Student: The target is a bacterial enzyme of the phosphotransferase family: MSSHAAFEPLHGAEGQPTPVLRHGDTVLRPAAPWTPTVHALLDHLEQVGFTGSPRVVGDGYDDQGREVVTYVEGEFVHPHAWSDEGVHAAGRLLRRLHDATASFTPPDGAVWQRWPFHSDAPDAIISHRDAGPWHTVARGGMPVAYIDWTTAGPTDRLDEVAGAAWWNAQLHDDDIAERHGLPDAESRAGQLRLFLDGYGLSGEDRRGFVTRMIEYAVRDCAAVAIEERITPESGDTAPGPGHAVWALAWRARSAAWMLRHRPILERAVTG

The starting binder is a nanobody, numbered sequentially along its chain: DVQLVESGGGLVQPGGSLRLSCAASESIFSGKTMAWYRQGPGEQRELVAVIFSSGSTNYADSVKGRFTISRDNAKNMVYLLMSNLRPEDTAVYYCNRVGRDPWGQGTQVTVSS

This is the structural model for those sequences.
Amino acid sequence: MSSHAAFEPLHGAEGQPTPVLRHGDTVLRPAAPWTPTVHALLDHLEQVGFTGSPRVVGDGYDDQGREVVTYVEGEFVHPHAWSDEGVHAAGRLLRRLHDATASFTPPDGAVWQRWPFHSDAPDAIISHRDAGPWHTVARGGMPVAYIDWTTAGPTDRLDEVAGAAWWNAQLHDDDIAERHGLPDAESRAGQLRLFLDGYGLSGEDRRGFVTRMIEYAVRDCAAVAIEERITPESGDTAPGPGHAVWALAWRARSAAWMLRHRPILERAVTG
Amino acid sequence: DVQLVESGGGLVQPGGSLRLSCAASESIFSGKTMAWYRQGPGEQRELVAVIFSSGSTNYADSVKGRFTISRDNAKNMVYLLMSNLRPEDTAVYYCNRVGRDPWGQGTQVTVSS
């Protein structure tokens, strides 16, 4: 490895700068109270042979206390659609993650990032909790790994699948679909089916699944409004460079789009 | 108007083999992902095997190593070669353009000792 590799800033899903850096074959991220728990999870994923995550490097920290994990080489298909094969594989990747986390026991005193879809239920699973195509590295158009595990933690399994299905089939409003060059609504309903088939979602769990996706998008929108502190007083100050406004808009419009297209989505999920 | 016709099912003993065929119209078949599903009594249609437009394939864990999906693009045909059949493979088998109408009538496979 080159000891003289440059430090390169990494950007968020919407192009915004972040304090995260690439250094050669590693990623450096400011540490947080949940960093040790996330590292325990990543070590477990490595131990059980799950290939879809970064690995912890050394003891997990550099000399400035930043988190150090491996850089995952590849590209992002997003904002373009997965191929049919890609979206089926995205469903399989999520299934493999959930199989791998089933044997994870968080360390004593584990702390997870506060998350809107956190679950304390006895049947909660450990997952990424933000497994969209913007966090999925691809090679040759095929998903190989999730990145940015800071959001990881306990969640309801069906909520996790609902969010990932919505995002990976890109069930978004028509202008977003045109902007991203997405296939038509019928084709995306077919991709929803492929994602769920790849995941192996049971017939029992498919009942009411479209409603669950719509509700998830509404809850996600509300969570953004709370996190970004959108109140009646916000009219006097702009949130950052428009990220919060768009974040609310595309989520709300996705929920409305799914409601409008419910019949074709239902046929795809349960047909 | 039905544009998918499944055939090749039947009664077979455990360990036996069958080859299912699916004839599809060009509008359904050409350039599309095609799959075989199966449905037991009171169950949803379960994906058995998928063949993508690229020619790549994927299989349900329950049939991997025993079933082979293939396609003949010149004839608009999809096939499922089933070997080492087990009683739990008993179902109506459907060929489909991945969750889209129309569905065919299916072809019954019964594995019985």

Where do they meet?

Tutor: On a mostly helical surface of the target. One patch holds Asp84, Glu85, His88 and Arg92, another runs from Glu186 through Arg193, Leu194 and Asp197 to Gly203, and the chain's end adds Ile264, Arg267, Ala268 and the loop residue Gly271. All structures and outcomes here are computed predictions, with no laboratory measurement behind them. Each design is compared with the baseline, the best one so far.

Student: The binder's Asp101, in CDR3, forms a salt bridge with the target's Arg267. What does D101Q do?

Tutor: The modelled interface deteriorates. Gln101 still lies against Arg267, but a neutral amide cannot pair charges with it, which probably explains the cost. Elsewhere the binder's Arg97 gains a salt bridge to the target's Glu186, while its Arg45 loses a backbone hydrogen bond to Arg193.

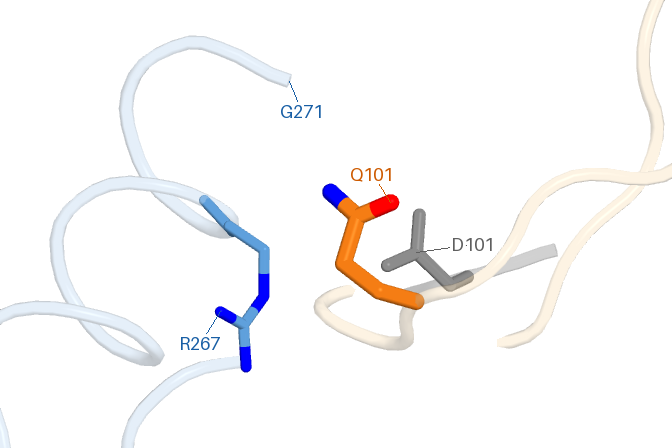
D101Q beside the target's Arg267 and Gly271, with the old side chain gray, the new one orange and target residues blue. Dashes in these pictures mark polar contacts in a single prediction; a bond that most other predictions lack is treated as absent in the text.

Student: Tyr59 in the binder's CDR2 only grazes the target's Arg92. How about Y59E?

Tutor: It is predicted to be deleterious. Although glutamate could complement arginine, Glu59 makes no lasting contact with the target. So little is lost at the interface that the contacts do not explain the decline.

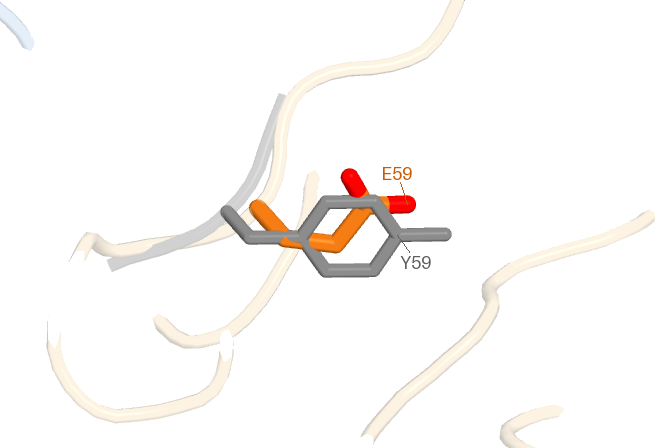
Y59E, with no target residue near enough to be drawn.

Student: Also in CDR2, Phe52 rests against the target's Asp84, Glu85 and His88. What happens with F52S?

Tutor: This is a far poorer predicted binder, with no reliable placement on the target. A small serine presumably cannot replace the broad surface that the ring lays across those residues.

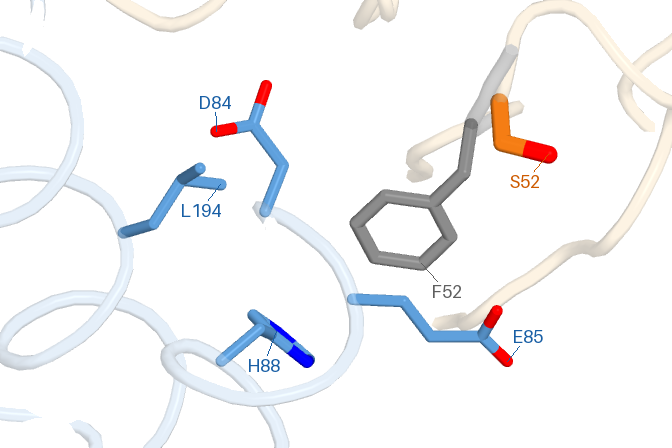
F52S overlaid on the baseline pose, with the target's Asp84, Glu85, His88 and Leu194.

Student: The binder's Asn58, in the same loop, touches the target's His88. And N58H?

Tutor: The modelled interface improves, so this becomes the baseline. His58 keeps the contact with His88 and also reaches the target's Arg92. Its flat ring probably offers more packing surface than the amide does.

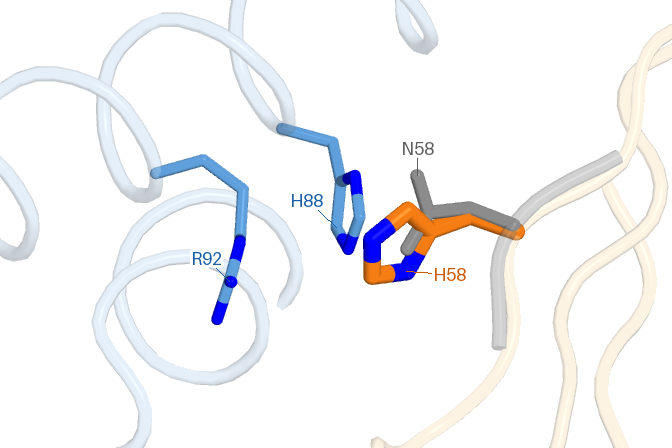
N58H with the target's His88 and Arg92.

Student: Gly99 in CDR3 brushes the target's Arg193, Arg267 and Ala268. What comes of G99R?

Tutor: It is predicted to destabilize the complex severely, and no dependable pose emerges. A long, positive side chain may be hard to fit so close to the target's own arginines.

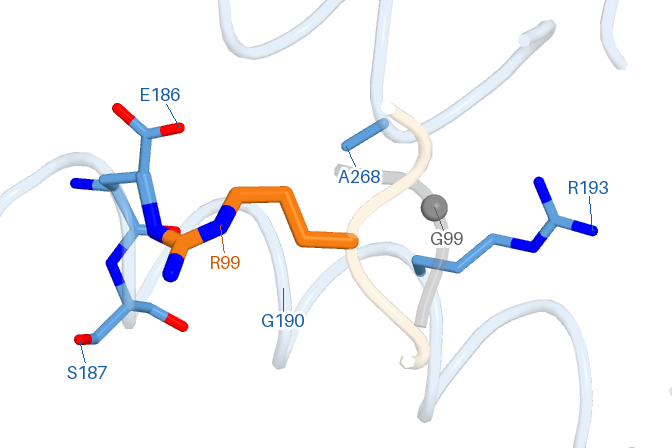
G99R among the target's Glu186, Ser187, Gly190, Arg193 and Ala268.

Student: Take the binder's Phe52 again, lying on Asp84, Glu85 and His88. What about F52N?

Tutor: The modelled interface deteriorates sharply, leaving the binder's position uncertain. Asparagine can form hydrogen bonds, but these apparently do not substitute for a large nonpolar ring.

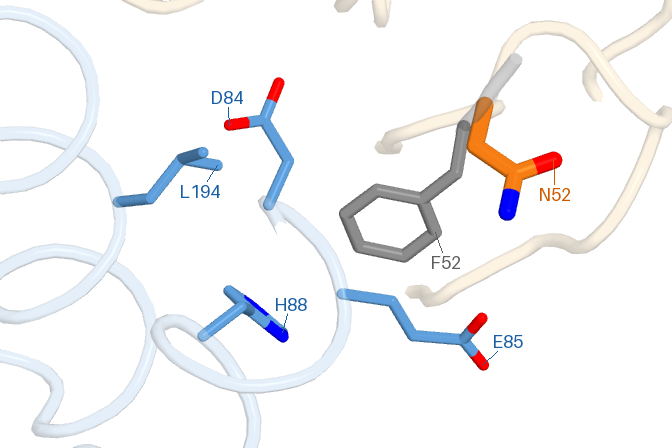
F52N superimposed on the baseline pose, near the target's Asp84, Glu85, His88 and Leu194.

Student: The binder's His58 now packs against His88 and Arg92. How does H58Q fare?

Tutor: It makes a poorer predicted binder. Gln58 touches His88 but not Arg92, much like the original asparagine. The target's Arg92 instead forms a salt bridge with the binder's Asp61 and sits near the like charge of its Lys64. Both amides suggest that the ring's contact with Arg92 is useful.

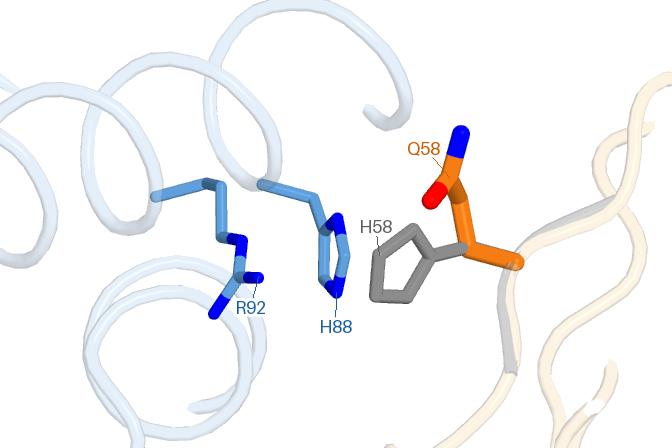
H58Q next to the target's His88 and Arg92.

Student: What if the binder's Gly99, lightly touching Arg193, Arg267 and Ala268, takes the mutation G99N?

Tutor: That is predicted to be neutral, and the baseline stays. Asn99 leans on the target's Ala268 and the pose shifts. The binder's Phe52 reaches Leu194, its Val98 reaches Gly190, and its Ser54 hydrogen-bonds to Glu85. Meanwhile its framework Tyr37 lets go of Arg193 and Asp197, and its Gln44 leaves Gly203. The gains and losses seem to cancel.

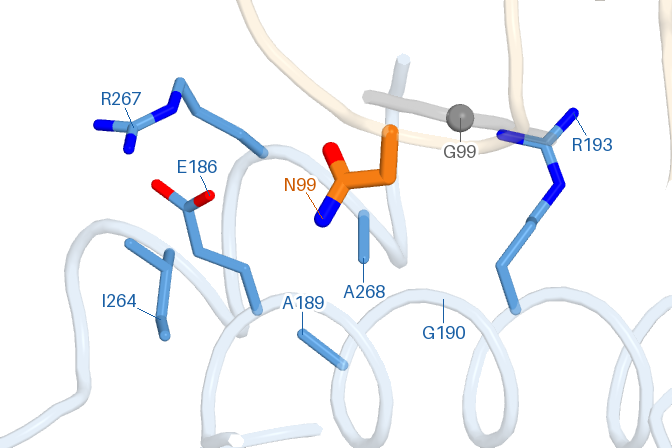
G99N with target residues including Glu186, Arg193, Arg267 and Ala268.

Student: Next along CDR3, Arg100 lies against the target's Glu186. What does R100P do?

Tutor: The mutation is predicted to stabilize the complex and is carried forward. Pro100 packs against Glu186 and Ile264 and makes a backbone hydrogen bond with Arg267. The binder's Asn96 and the backbone of its Gly99 now hydrogen-bond to Arg193, and its Val98 touches Gly190. Proline restricts the backbone and may hold the loop in a shape that fits. That seems to outweigh losing both the Asp101 salt bridge and Tyr37's packing against Arg193.

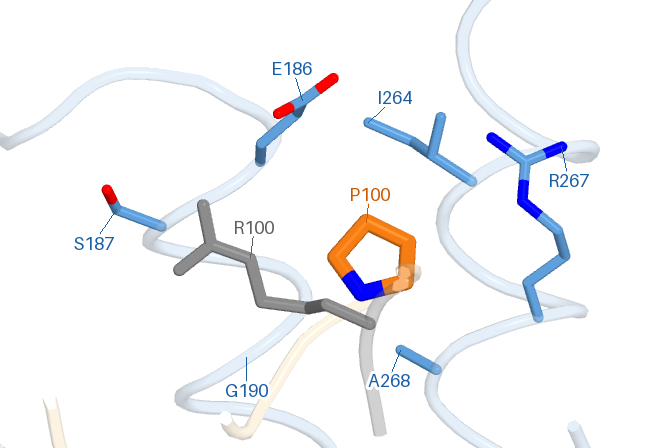
R100P with target residues including Glu186, Ile264, Arg267 and Ala268.

Student: In that loop, Val98 contacts the target's Gly190, Arg193 and Leu194. What about V98P?

Tutor: It gives a better predicted binder and becomes the baseline. Pro98 no longer touches Gly190 but stays against Arg193 and Leu194, and the binder's Tyr37 gains a hydrogen bond to Arg193. Proline likely preserves the nonpolar packing while stiffening the loop further.

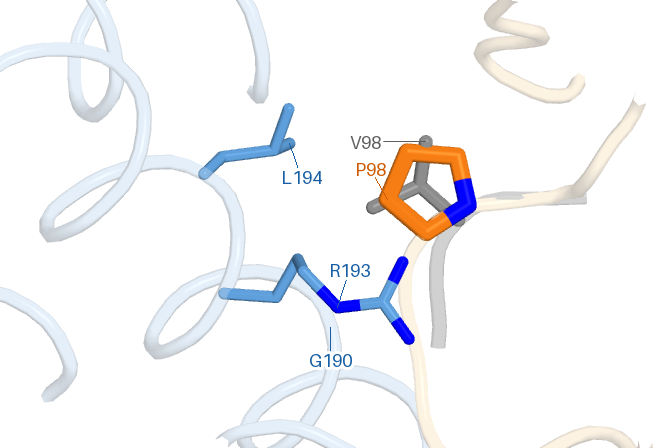
V98P against the target's Gly190, Arg193 and Leu194.

Student: The binder's Gly99 now sits between prolines, its backbone hydrogen-bonded to Arg193. How does G99R behave in this setting?

Tutor: It is predicted to be strongly deleterious. Arg99 does pack against the target's Glu186, forming a salt bridge with it and a hydrogen bond with Ser187, and the binder's Ser54 bonds to Glu85. But the target's Arg193 loses its hydrogen bonds to Tyr37, Asn96 and the backbone at 99. Accommodating the long side chain seems to disrupt more than the new charge pair repays.

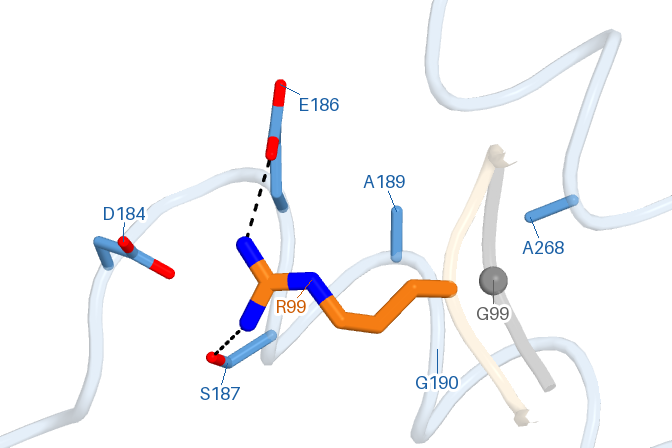
G99R near target residues including Asp184, Glu186, Ser187 and Gly190.

Student: The binder's Pro98 sits on Arg193 and Leu194. What follows from P98E?

Tutor: A large deterioration of the modelled interface, with no trustworthy pose. Glutamate might attract Arg193, but it would also put a charge against Leu194 and near the target's Asp197. Valine and proline both fit here, suggesting that the spot prefers a compact nonpolar residue.

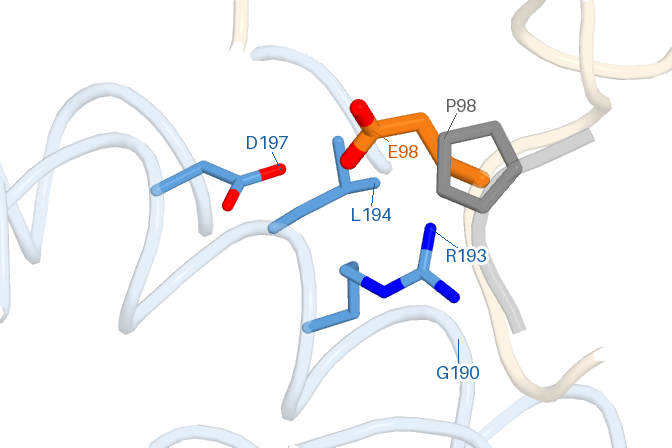
P98E placed on the baseline pose, with the target's Gly190, Arg193, Leu194 and Asp197.

Student: Ser56 in CDR2 has only slight contact with the target's Glu85 in this baseline. And S56N?

Tutor: The modelled interface is about as good as before, so serine stays. Asn56 packs against Glu85 and hydrogen-bonds to it. Such a bond may add little if it merely replaces one made with water.

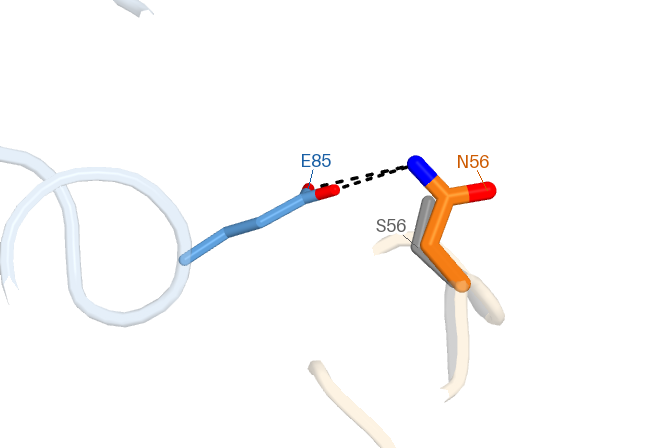
S56N beside the target's Glu85.

Student: Consider the binder's Gly99, with its backbone bond to Arg193. What does G99Q do?

Tutor: It is predicted to destabilize the complex greatly. Gln99 keeps that bond and the binder's Pro100 gains contact with Ala189, but Tyr37 loses its hydrogen bond to Arg193. Those changes hardly account for so large a drop. Since glutamine is neutral, length may be the problem it shares with arginine. The shorter asparagine is tolerated, though with a shifted pose and in the loop without these prolines.

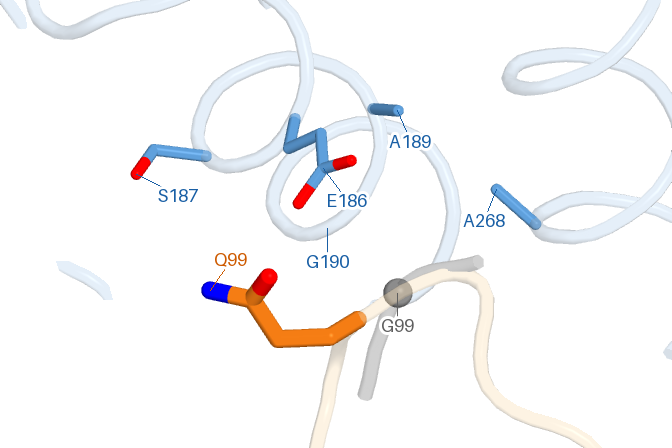
G99Q among the target's Glu186, Ser187, Ala189, Gly190 and Ala268.

Student: The binder's Phe52 still covers Asp84, Glu85 and His88. How about F52V?

Tutor: The design is a much poorer predicted binder and finds no convincing pose. Valine is nonpolar but short and branched, so hydrophobicity alone appears insufficient without the ring's reach and flat shape.

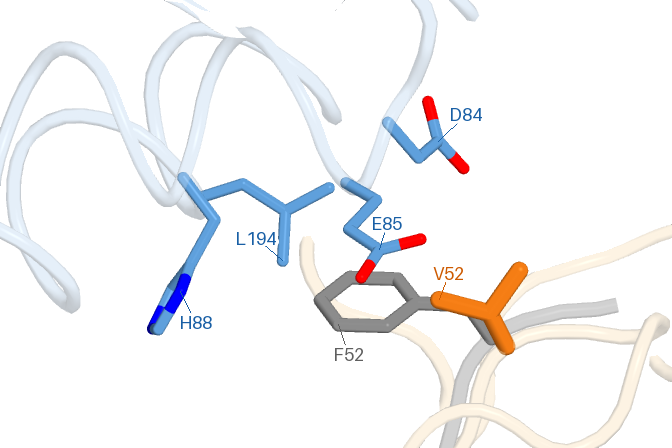
F52V laid over the baseline pose, with the target's Asp84, Glu85, His88 and Leu194.

Student: And F52E, replacing the same ring on Asp84, Glu85 and His88?

Tutor: The modelled interface deteriorates badly. Glu52 hydrogen-bonds to the backbone of the target's Glu85, but sits close to that residue's negative charge. The pose shifts, the binder's His58 leaves Arg92, and its Tyr37 and Asn96 lose their bonds to Arg193. Repulsion probably compounds the loss of the ring.

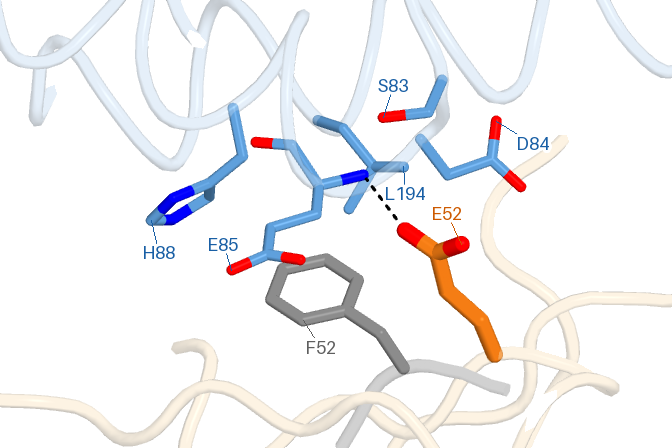
F52E with the target's Ser83, Asp84, Glu85, His88 and Leu194.

Student: In CDR1, Thr33 packs against the target's Asp84 and hydrogen-bonds to it. What happens with T33K?

Tutor: It is predicted to be highly deleterious, and the pose becomes unreliable. Lysine complements aspartate in charge, but it may be too long for a place where threonine's short hydroxyl already reaches its partner.

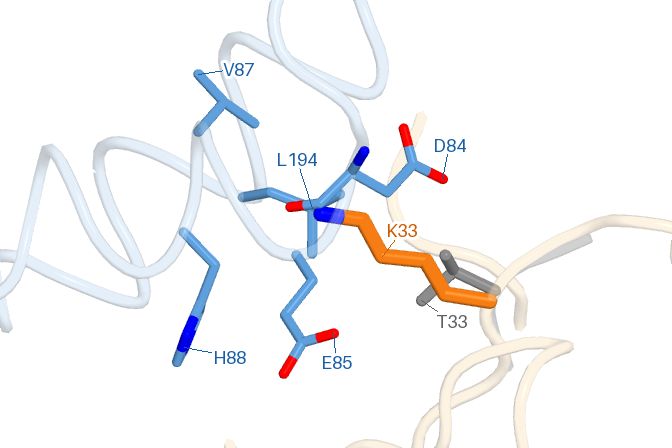
T33K overlaid on the baseline pose, with the target's Asp84, Glu85, Val87, His88 and Leu194.

Student: Which design comes out best overall?

Tutor: The one combining N58H, R100P and V98P. It is a far better predicted binder than the start, with a confidently modelled interface. Its sequence is: DVQLVESGGGLVQPGGSLRLSCAASESIFSGKTMAWYRQGPGEQRELVAVIFSSGSTHYADSVKGRFTISRDNAKNMVYLLMSNLRPEDTAVYYCNRPGPDPWGQGTQVTVSS

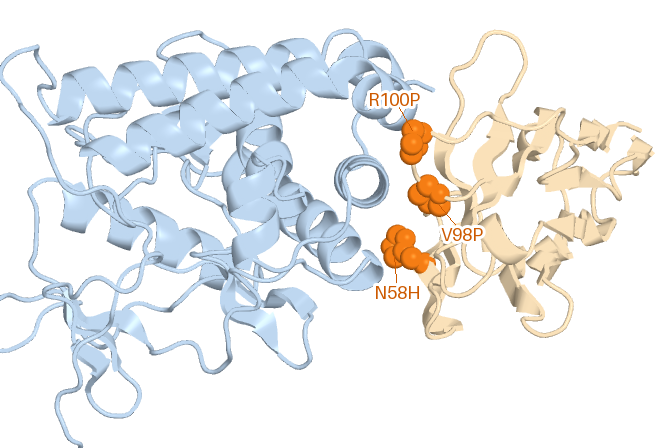
The whole final complex, with the target pale blue, the binder pale orange and the side chains that differ from the start as orange spheres.

Student: So what does this target want from a binder?

Tutor: Around the target's Asp84, Glu85, His88 and Arg92, the predictions favor a short hydrogen-bonding threonine at binder position 33, phenylalanine's broad ring at 52 and histidine at 58. In CDR3 they favor a compact, restrained stretch: Pro98 against Arg193 and Leu194, Gly99 with no side chain to accommodate, and Pro100 against Glu186, Ile264 and Arg267.

The target's Arg193 looks central, hydrogen-bonding with the binder's Tyr37, Asn96 and Gly99 backbone. The framework also supplies contacts, although no design here mutates them: Tyr37 and Leu47 meet Asp197, Gln44 meets Gly203, and Trp103 meets Arg193 and Gly271.

The predictions disfavor smaller or polar replacements for the ring at 52, long side chains at 99, lysine at 33 and glutamate at 59 or 98. On this charged surface, they favor a close fit over simply adding an opposite charge.